Student: Which surface does the binder cover on this target, a type II toxin-antitoxin system RelE/ParE family toxin from Bacteroidota?

Target: MELKIFWSQLAEDQLIDIFQAGVKIAKKIVTDIVDKTIDIDKNPKIGQTEELLKDRKQEFRYLVSSNYKIIYYINLETQRIVIANVFDTRQNPEKLSETK

Starting binder: SALEEIRRTIAEFRRLRREGDAEGARRVAERLLELAERNASDLDIDTLREIASAILEAADVGYDVKAGLKRLRDIARRAGITDTAAVYRDVPD

Modelled complex:
């Protein structure tokens, strides 16, 4: 089974927002986040279950890079690893509910 | 070719930026995105990364980088790239 990485609009918007902090520092942060996602297709269950979203049918998991949770799930119908959110853990955890 | 025109436009942007012509540099950054939008199906990941690098540099001249990167995301999707965040990976300074 071959799974392809797919970035949701929310996740991409969060990456783009990181660049507002300064282009040089943001390049490193964004590169580290993208690099974390490279191995998910080889080990889709590598991330921890996201307990704050456990009532969702997607079965969200996460990886951590710097201050960010990379929220993802596997969509077998489309054969995609969906990167659903890049969540800044310094903000209110209730905002994690915006993950779609 | 469209790729040659894109590379010349990036070079013109960088020249105007070095010269301190912020308004000129902003205009050329906008022209770069318009050119990329018109030619989206011809672009590859390496060209998109070069464009992303130039758009990120445009922060220094007051260009709306957030809007520019959102447009570039849409361009990458039209070019058939599904892992669109890879465009931002290893972006040159």
């Amino acid at each position: 089974m071959e799974l392809k990485i797919f970035w949701s609009q929310l996740a991409e918007d969060q990456l783009i927002d990181i660049f507002q902090a300064g282009v040089k520092i943001a390049k490193k942060i964004v590169t580290d986040i993208v690099d974390k996602t490279i191995d998910i297709d080889k080990n889709p269950k590598i991330g921890q279950t996201e307990e704050l979203l456990k009532d969702r049918k997607q079965e969200f998991r996460y990886l951590v890079s710097s201050n960010y949770k990379i929220i993802y799930y596997i969509n077998l119908e489309t054969q995609r690893i969906v990167i659903a959110n890049v969540f800044d853990t310094r903000q209110n955890p209730e905002k994690l509910s915006e993950t779609k | 070719s469209a790729l040659e025109e894109i590379r010349r436009t990036i070079a013109e942007f960088r020249r105007l930026r070095r010269e301190g012509d912020a308004e000129g540099a902003r205009r050329v950054a906008e022209r770069l995105l318009e050119l990329a939008e018109r030619n989206a199906s011809d672009l590859d990941i390496d060209t998109l990364r070069e464009i992303a690098s130039a758009i990120l540099e445009a922060a220094d001249v007051g260009y709306d980088v957030k809007a520019g990167l959102k447009r570039l995301r849409d361009i990458a999707r039209r070019a058939g790239i599904t892992d669109t965040a890879a465009v931002y990976r290893d972006v040159p300074d």

Tutor: A mostly helical face, where the target's Ile16, Phe19, Val23 and Val34 lie among charged Glu12, Asp13, Asp17 and Asp35, with Trp7 on a neighbouring strand. All structures and effects on binding here are computed, not measured. Every swap is in the binder, and each variant is compared with the parent, the best design so far.

Student: Is binding predicted to get worse or better with serine in place of Ala85 and glutamate in place of Arg89?

Tutor: Much worse, with no reliable pose. Ala85 rests against target Trp7, and loop residue Arg89 pairs with target Asp35, which glutamate would probably repel.

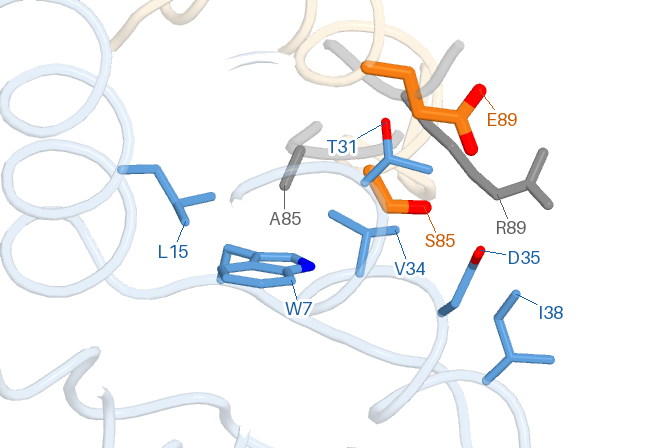
Ser85 and Glu89 overlaid on the parent's pose near target Trp7 and Asp35, with old side chains gray, new ones orange and target residues blue. Throughout, dashed lines are the polar contacts of just the one model drawn; the text counts only contacts that most of the models share.

Student: Does phenylalanine in place of Lys66, with tryptophan in place of Ala85, weaken or strengthen predicted binding?

Tutor: It weakens it, and the pose is uncertain. Phenylalanine cannot keep helix 4's salt bridge to target Asp17, and tryptophan may crowd target Trp7.

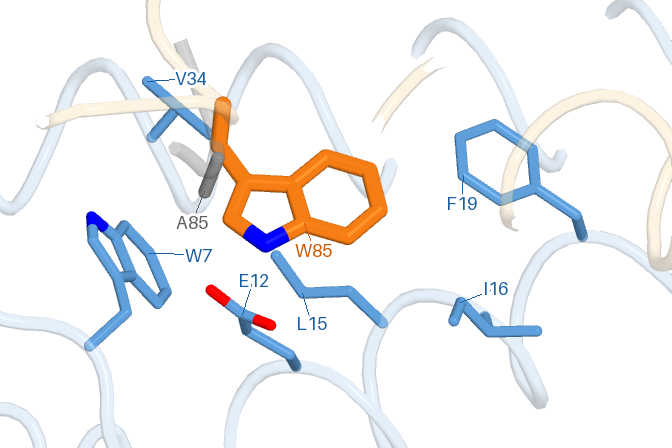
Tryptophan in place of Ala85, near target Trp7 and Leu15.

Student: True or false: valine in place of Leu69, glutamate in place of Arg73 and histidine in place of Arg89 change predicted binding very little.

Tutor: False; it deteriorates sharply, leaving no dependable pose. Arg73 pairs with target Glu12 and Asp13, so reversing its charge is suspect, though the other swaps also disturb contacts.

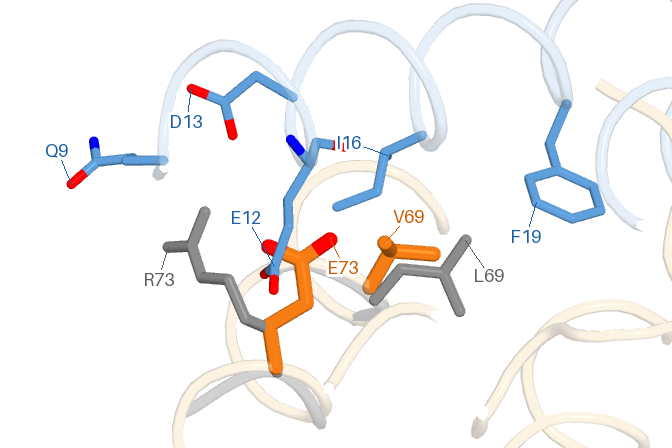
Glu73 and Val69 overlaid on the parent's pose near target Glu12, Asp13 and Ile16.

Student: What's the likely effect of histidine in place of Leu56 and glutamine in place of Asp83?

Tutor: Likely a large loss in binding, with no settled placement. Leu56, on helix 3, covers target Phe19 and Val23, a greasy patch that may suit histidine poorly. Asp83's hydrogen bond to target Trp7 is also at stake.

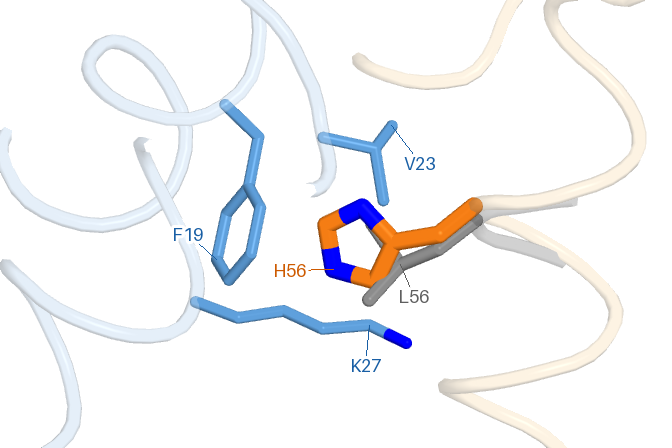
His56 overlaid on the parent's pose near target Phe19 and Val23.

Student: Suppose we had valine in place of Leu56, methionine in place of Ala59 and glutamine in place of Thr82. Would this be a poorer binder?

Tutor: Yes, a poorer one is predicted, its position unclear. Valine may fall short of target Phe19, while the others add bulk where the parent only grazes the target.

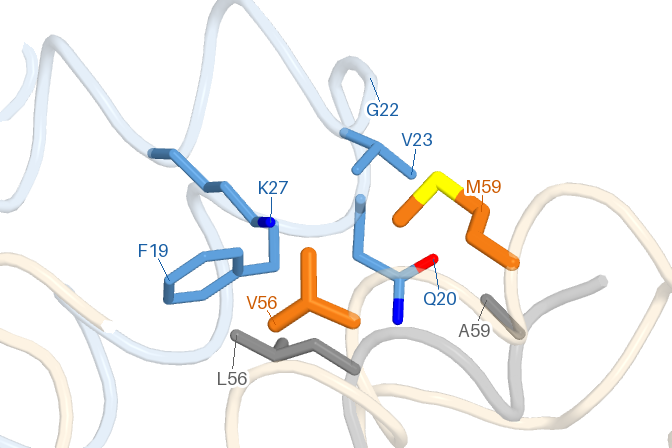
Val56 and Met59 near target Phe19 and Val23.

Student: Is binding worse or better with valine in place of Ala59 and leucine in place of Arg89?

Tutor: Worse, most likely, and without a trustworthy pose. Leucine cannot pair with target Asp35, but valine near target Val23 could also contribute.

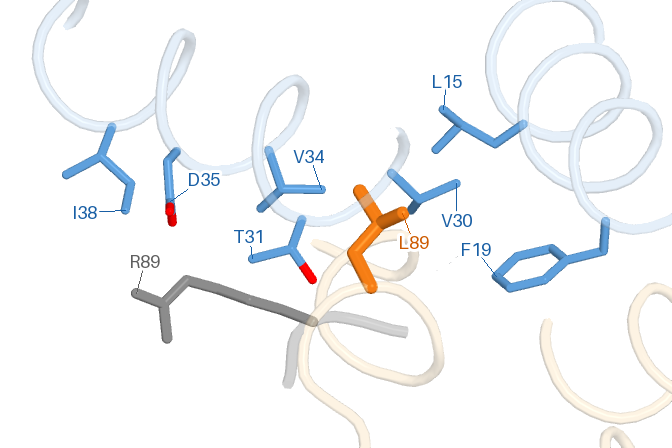
Leu89 overlaid on the parent's pose near target Val34 and Asp35.

Student: Does phenylalanine in place of Tyr88, with lysine in place of Val91, weaken or strengthen binding?

Tutor: It greatly strengthens predicted binding, making this the parent. On helix 5, Phe88 keeps target Phe19, adds Val30 and bonds to Thr31 through backbone; shedding the hydroxyl plausibly suits this nonpolar patch. Residue 91 moves from target Lys27 to Asp35, which loses its salt bridge with binder Arg89. Either swap could drive the gain.

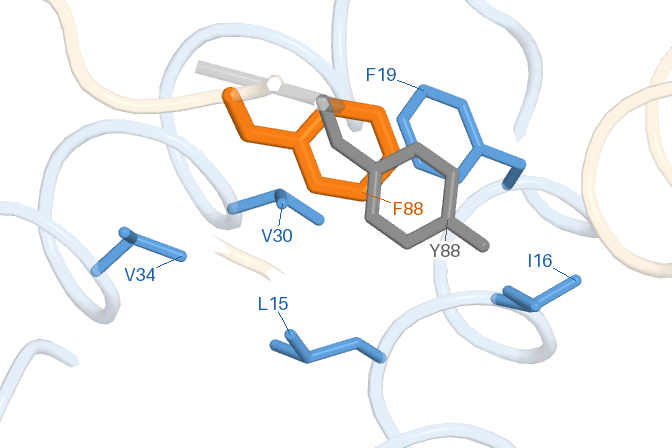
Phenylalanine in place of Tyr88, near target Phe19 and Val30.

Student: True or false: leucine in place of Lys70 and serine in place of Ala86 barely change predicted binding.

Tutor: False; it falls steeply, and the pose becomes doubtful. Lys70, on helix 4, leans against target Ile16, whereas Ala86 has no steady partner.

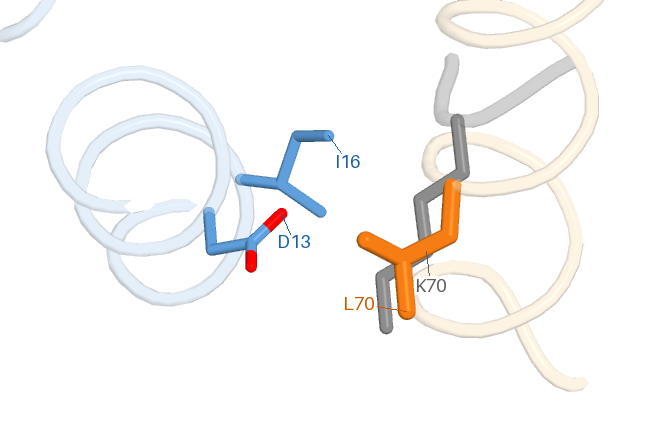
Leucine in place of Lys70, near target Asp13 and Ile16.

Student: What's the likely effect of aspartate in place of the binder's Glu30, again with leucine in place of Lys70?

Tutor: Likely a large loss. Leucine still meets target Ile16, and binder position 30 stays off the interface. Binder Ala85 loses target Val34, but that hardly explains so much.

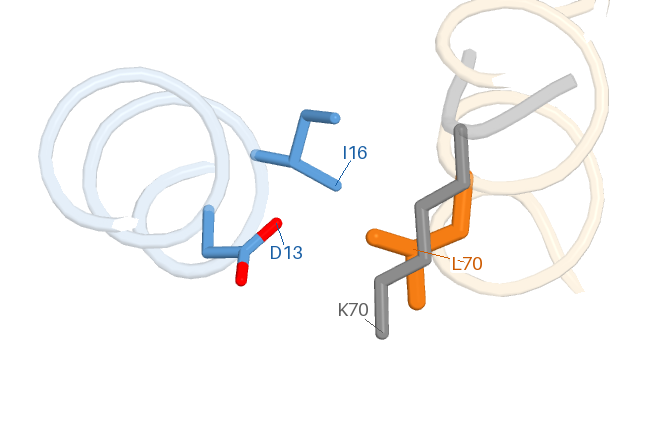
Leu70 near target Asp13 and Ile16.

Student: Suppose valine in place of the binder's Ala29 accompanied leucine in place of Lys70. A poorer binder?

Tutor: Yes, predicted to be poorer. Val29 makes no steady contact and Leu70 keeps target Ile16, but contacts with target Ile5, Val34 and Asp35 slip elsewhere. Leu70 recurs in these losses, though never alone; perhaps lysine's charge suits nearby target Asp13.

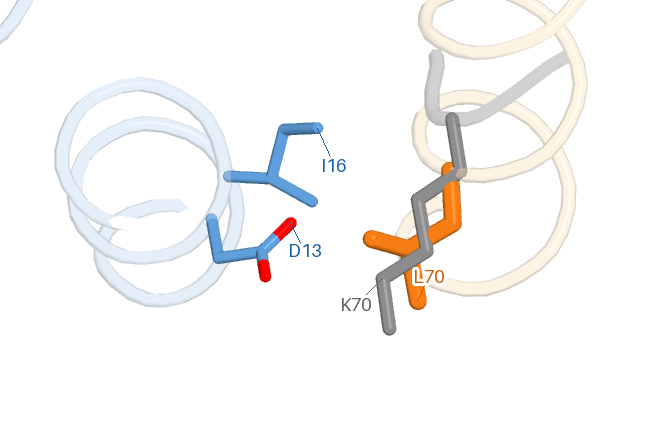
Leu70 beside target Asp13 and Ile16.

Student: Is binding worse or better with isoleucine in place of the binder's Leu35, glycine in place of Ala52 and phenylalanine in place of Asp83?

Tutor: Better, most likely, and all are carried forward. Only position 83, on helix 5, touches the target, leaving Ile5 and Trp7 for Glu12 and Ile16. Binder Thr84 now hydrogen-bonds to target Trp7 instead of Glu12. Covering Ile16 with a ring may help, though that swap isn't isolated.

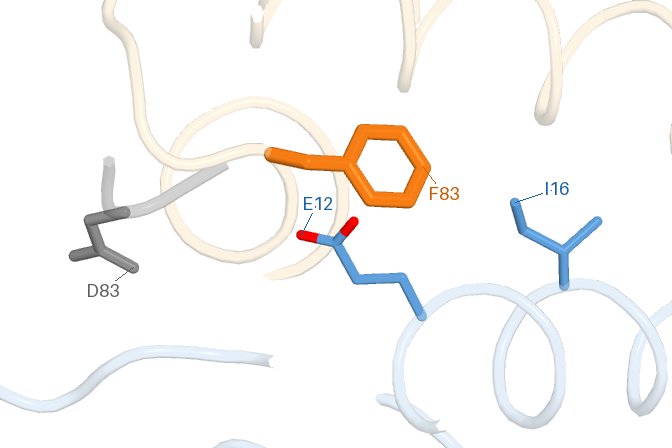
Phenylalanine in place of Asp83 near target Glu12 and Ile16, with the old binder overlaid on the new pose.

Student: Does lysine in place of Leu56, with methionine in place of Arg73, weaken or strengthen predicted binding?

Tutor: It weakens it greatly, with no convincing pose. Lysine brings charge to the target's hydrophobic Phe19 and Val23, while methionine forfeits the salt bridge to target Asp13.

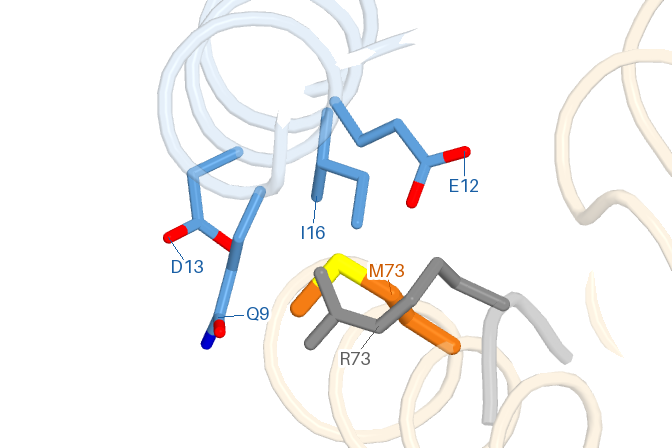
Methionine in place of Arg73, near target Glu12 and Asp13.

Student: True or false: alanine in place of Lys66 and tyrosine in place of Phe88 leave predicted binding about the same.

Tutor: False; it deteriorates badly. Alanine loses the salt bridge to target Asp17. Tyrosine keeps target Val34 but trades Leu15, Phe19 and Val30 for Thr31, perhaps because its hydroxyl resists burial.

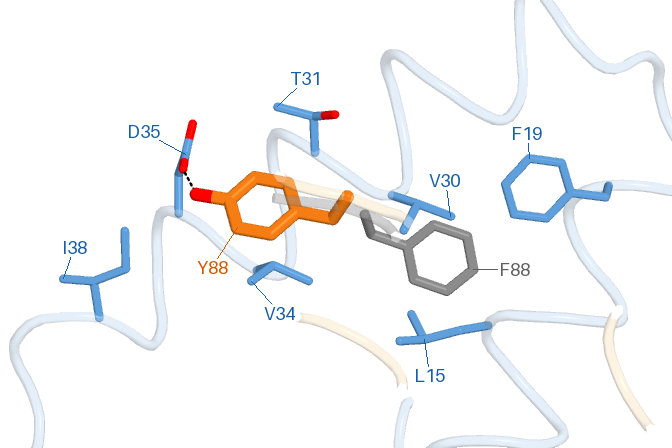
Tyrosine in place of Phe88, near target Phe19, Thr31 and Val34.

Student: What's the likely effect of arginine in place of Ile45 and valine in place of Ala54?

Tutor: Likely a gain, giving a new parent. Neither helix 3 position steadily touches the target, so any effect is presumably indirect. Elsewhere, binder Val65 gains target Phe19, and the binder's loop gains target Thr31 and Ile38.

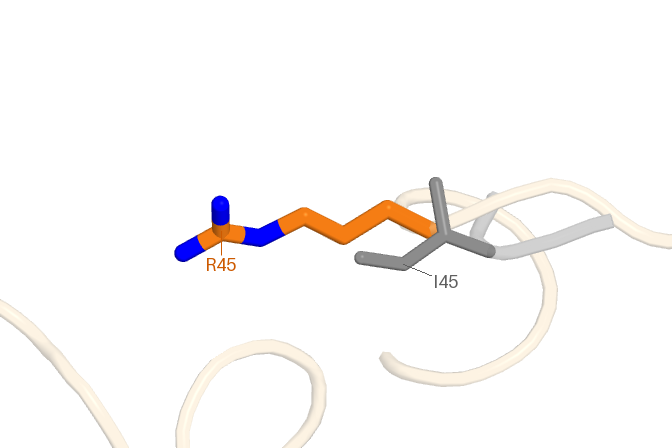
Arginine in place of Ile45, with no target residue close enough to draw.

Student: Suppose we had threonine in place of Phe88 and isoleucine in place of Pro92. A poorer binder?

Tutor: Yes, far poorer in the prediction. Threonine keeps target Val30 and Val34 but seems too short for Phe19. Loop position 92 loses its glancing contact with target Ile38.

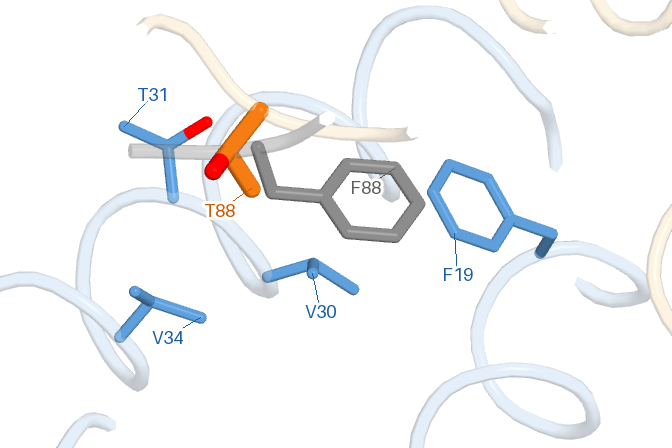
Threonine in place of Phe88, near target Phe19, Val30 and Val34.

Student: Is binding worse or better with arginine in place of Leu69 and glutamine in place of Arg89?

Tutor: Much worse, most likely, with no firm pose. Leu69, on helix 4, sits against target Ile16 and Phe19, where burying a charge is probably costly. Arg89's contact with target Ile38 may suffer too.

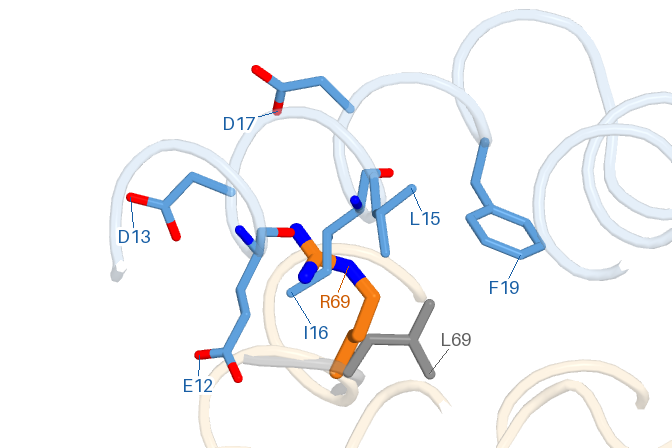
Arg69 overlaid on the parent's pose near target Ile16 and Phe19.

Student: Does asparagine in place of Phe83, with tyrosine in place of Phe88, weaken or strengthen predicted binding?

Tutor: It weakens it markedly. Asparagine leaves target Ile16 for Ile5 and Trp7, like the original aspartate. Tyrosine shifts to target Leu15 and Ile16, again abandoning Phe19 and Val30.

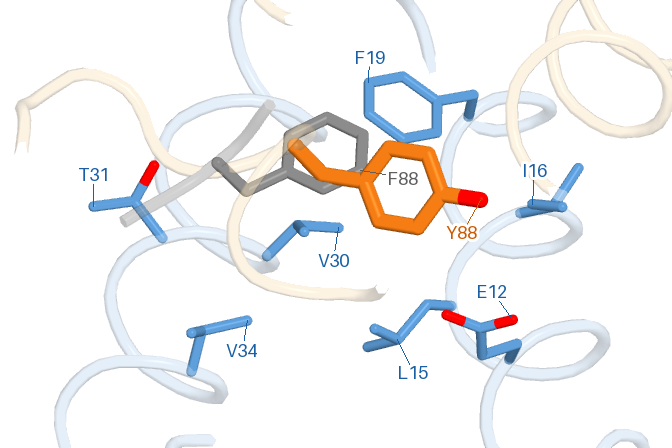
Tyrosine in place of Phe88, near target Leu15, Ile16 and Phe19.

Student: True or false: valine in place of Leu69 and methionine in place of Phe88 hardly alter predicted binding.

Tutor: False; it drops heavily. Valine keeps target Ile16 and methionine keeps target Val30, but both lose Phe19, suggesting that reach and shape matter alongside hydrophobicity.

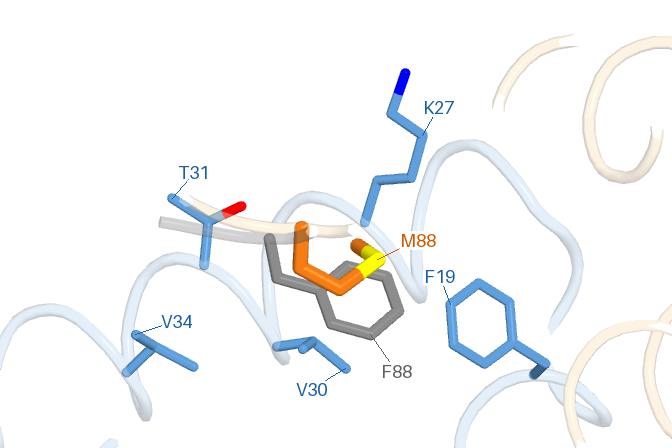
Methionine in place of Phe88, near target Phe19 and Val30.

Student: What's the likely effect of tyrosine in place of both Arg73 and Phe88?

Tutor: Likely a large loss, with the pose unresolved. Tyr73 cannot form salt bridges with target Glu12 and Asp13, and Tyr88 returns a hydroxyl to the nonpolar patch.

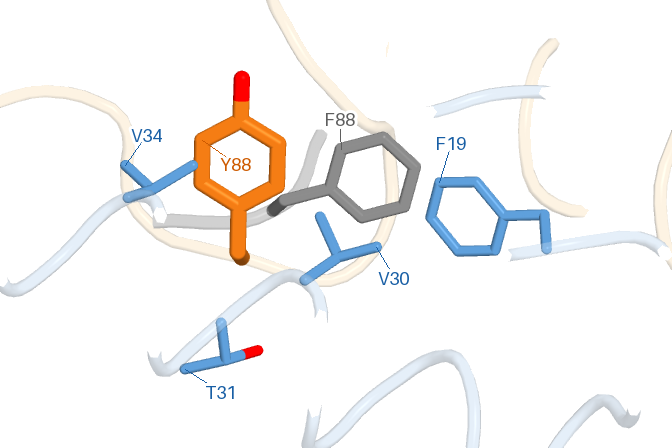
Tyrosine in place of Phe88, near target Phe19, Val30 and Val34.

Student: Which design comes out best, and what does this target want?

Tutor: The one carrying Ile35, Arg45, Gly52, Val54, Phe83, Phe88 and Lys91, predicted to bind far better than the start, with a confident interface.

Final binder: SALEEIRRTIAEFRRLRREGDAEGARRVAERLLEIAERNASDLDRDTLREIGSVILEAADVGYDVKAGLKRLRDIARRAGITFTAAVFRDKPD

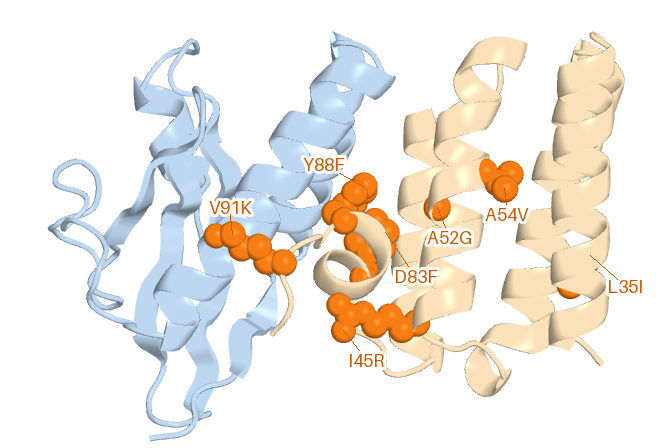
The final complex, with the target pale blue, the binder pale orange and side chains that differ from the start as orange spheres.

Tutor: The predictions favor a hydrophobic centre: binder Leu56, Val65, Leu69 and Phe88 around target Phe19, with Phe83 against target Ile16. Beside it they favor positive side chains, binder Lys66 for target Asp17 and Arg73 for target Glu12 and Asp13, plus Lys70 over target Ile16. Binder Thr84 hydrogen-bonds to target Trp7, while Arg89 and Lys91 cover the target's Asp35 and Ile38 end.

Since swaps always come in groups, individual roles remain inferences. Still, the predictions argue against charged, polar or shorter residues at binder positions 56 and 69, against tyrosine, threonine or methionine at 88, and against removing the positive charge at 66, 70, 73 or 89.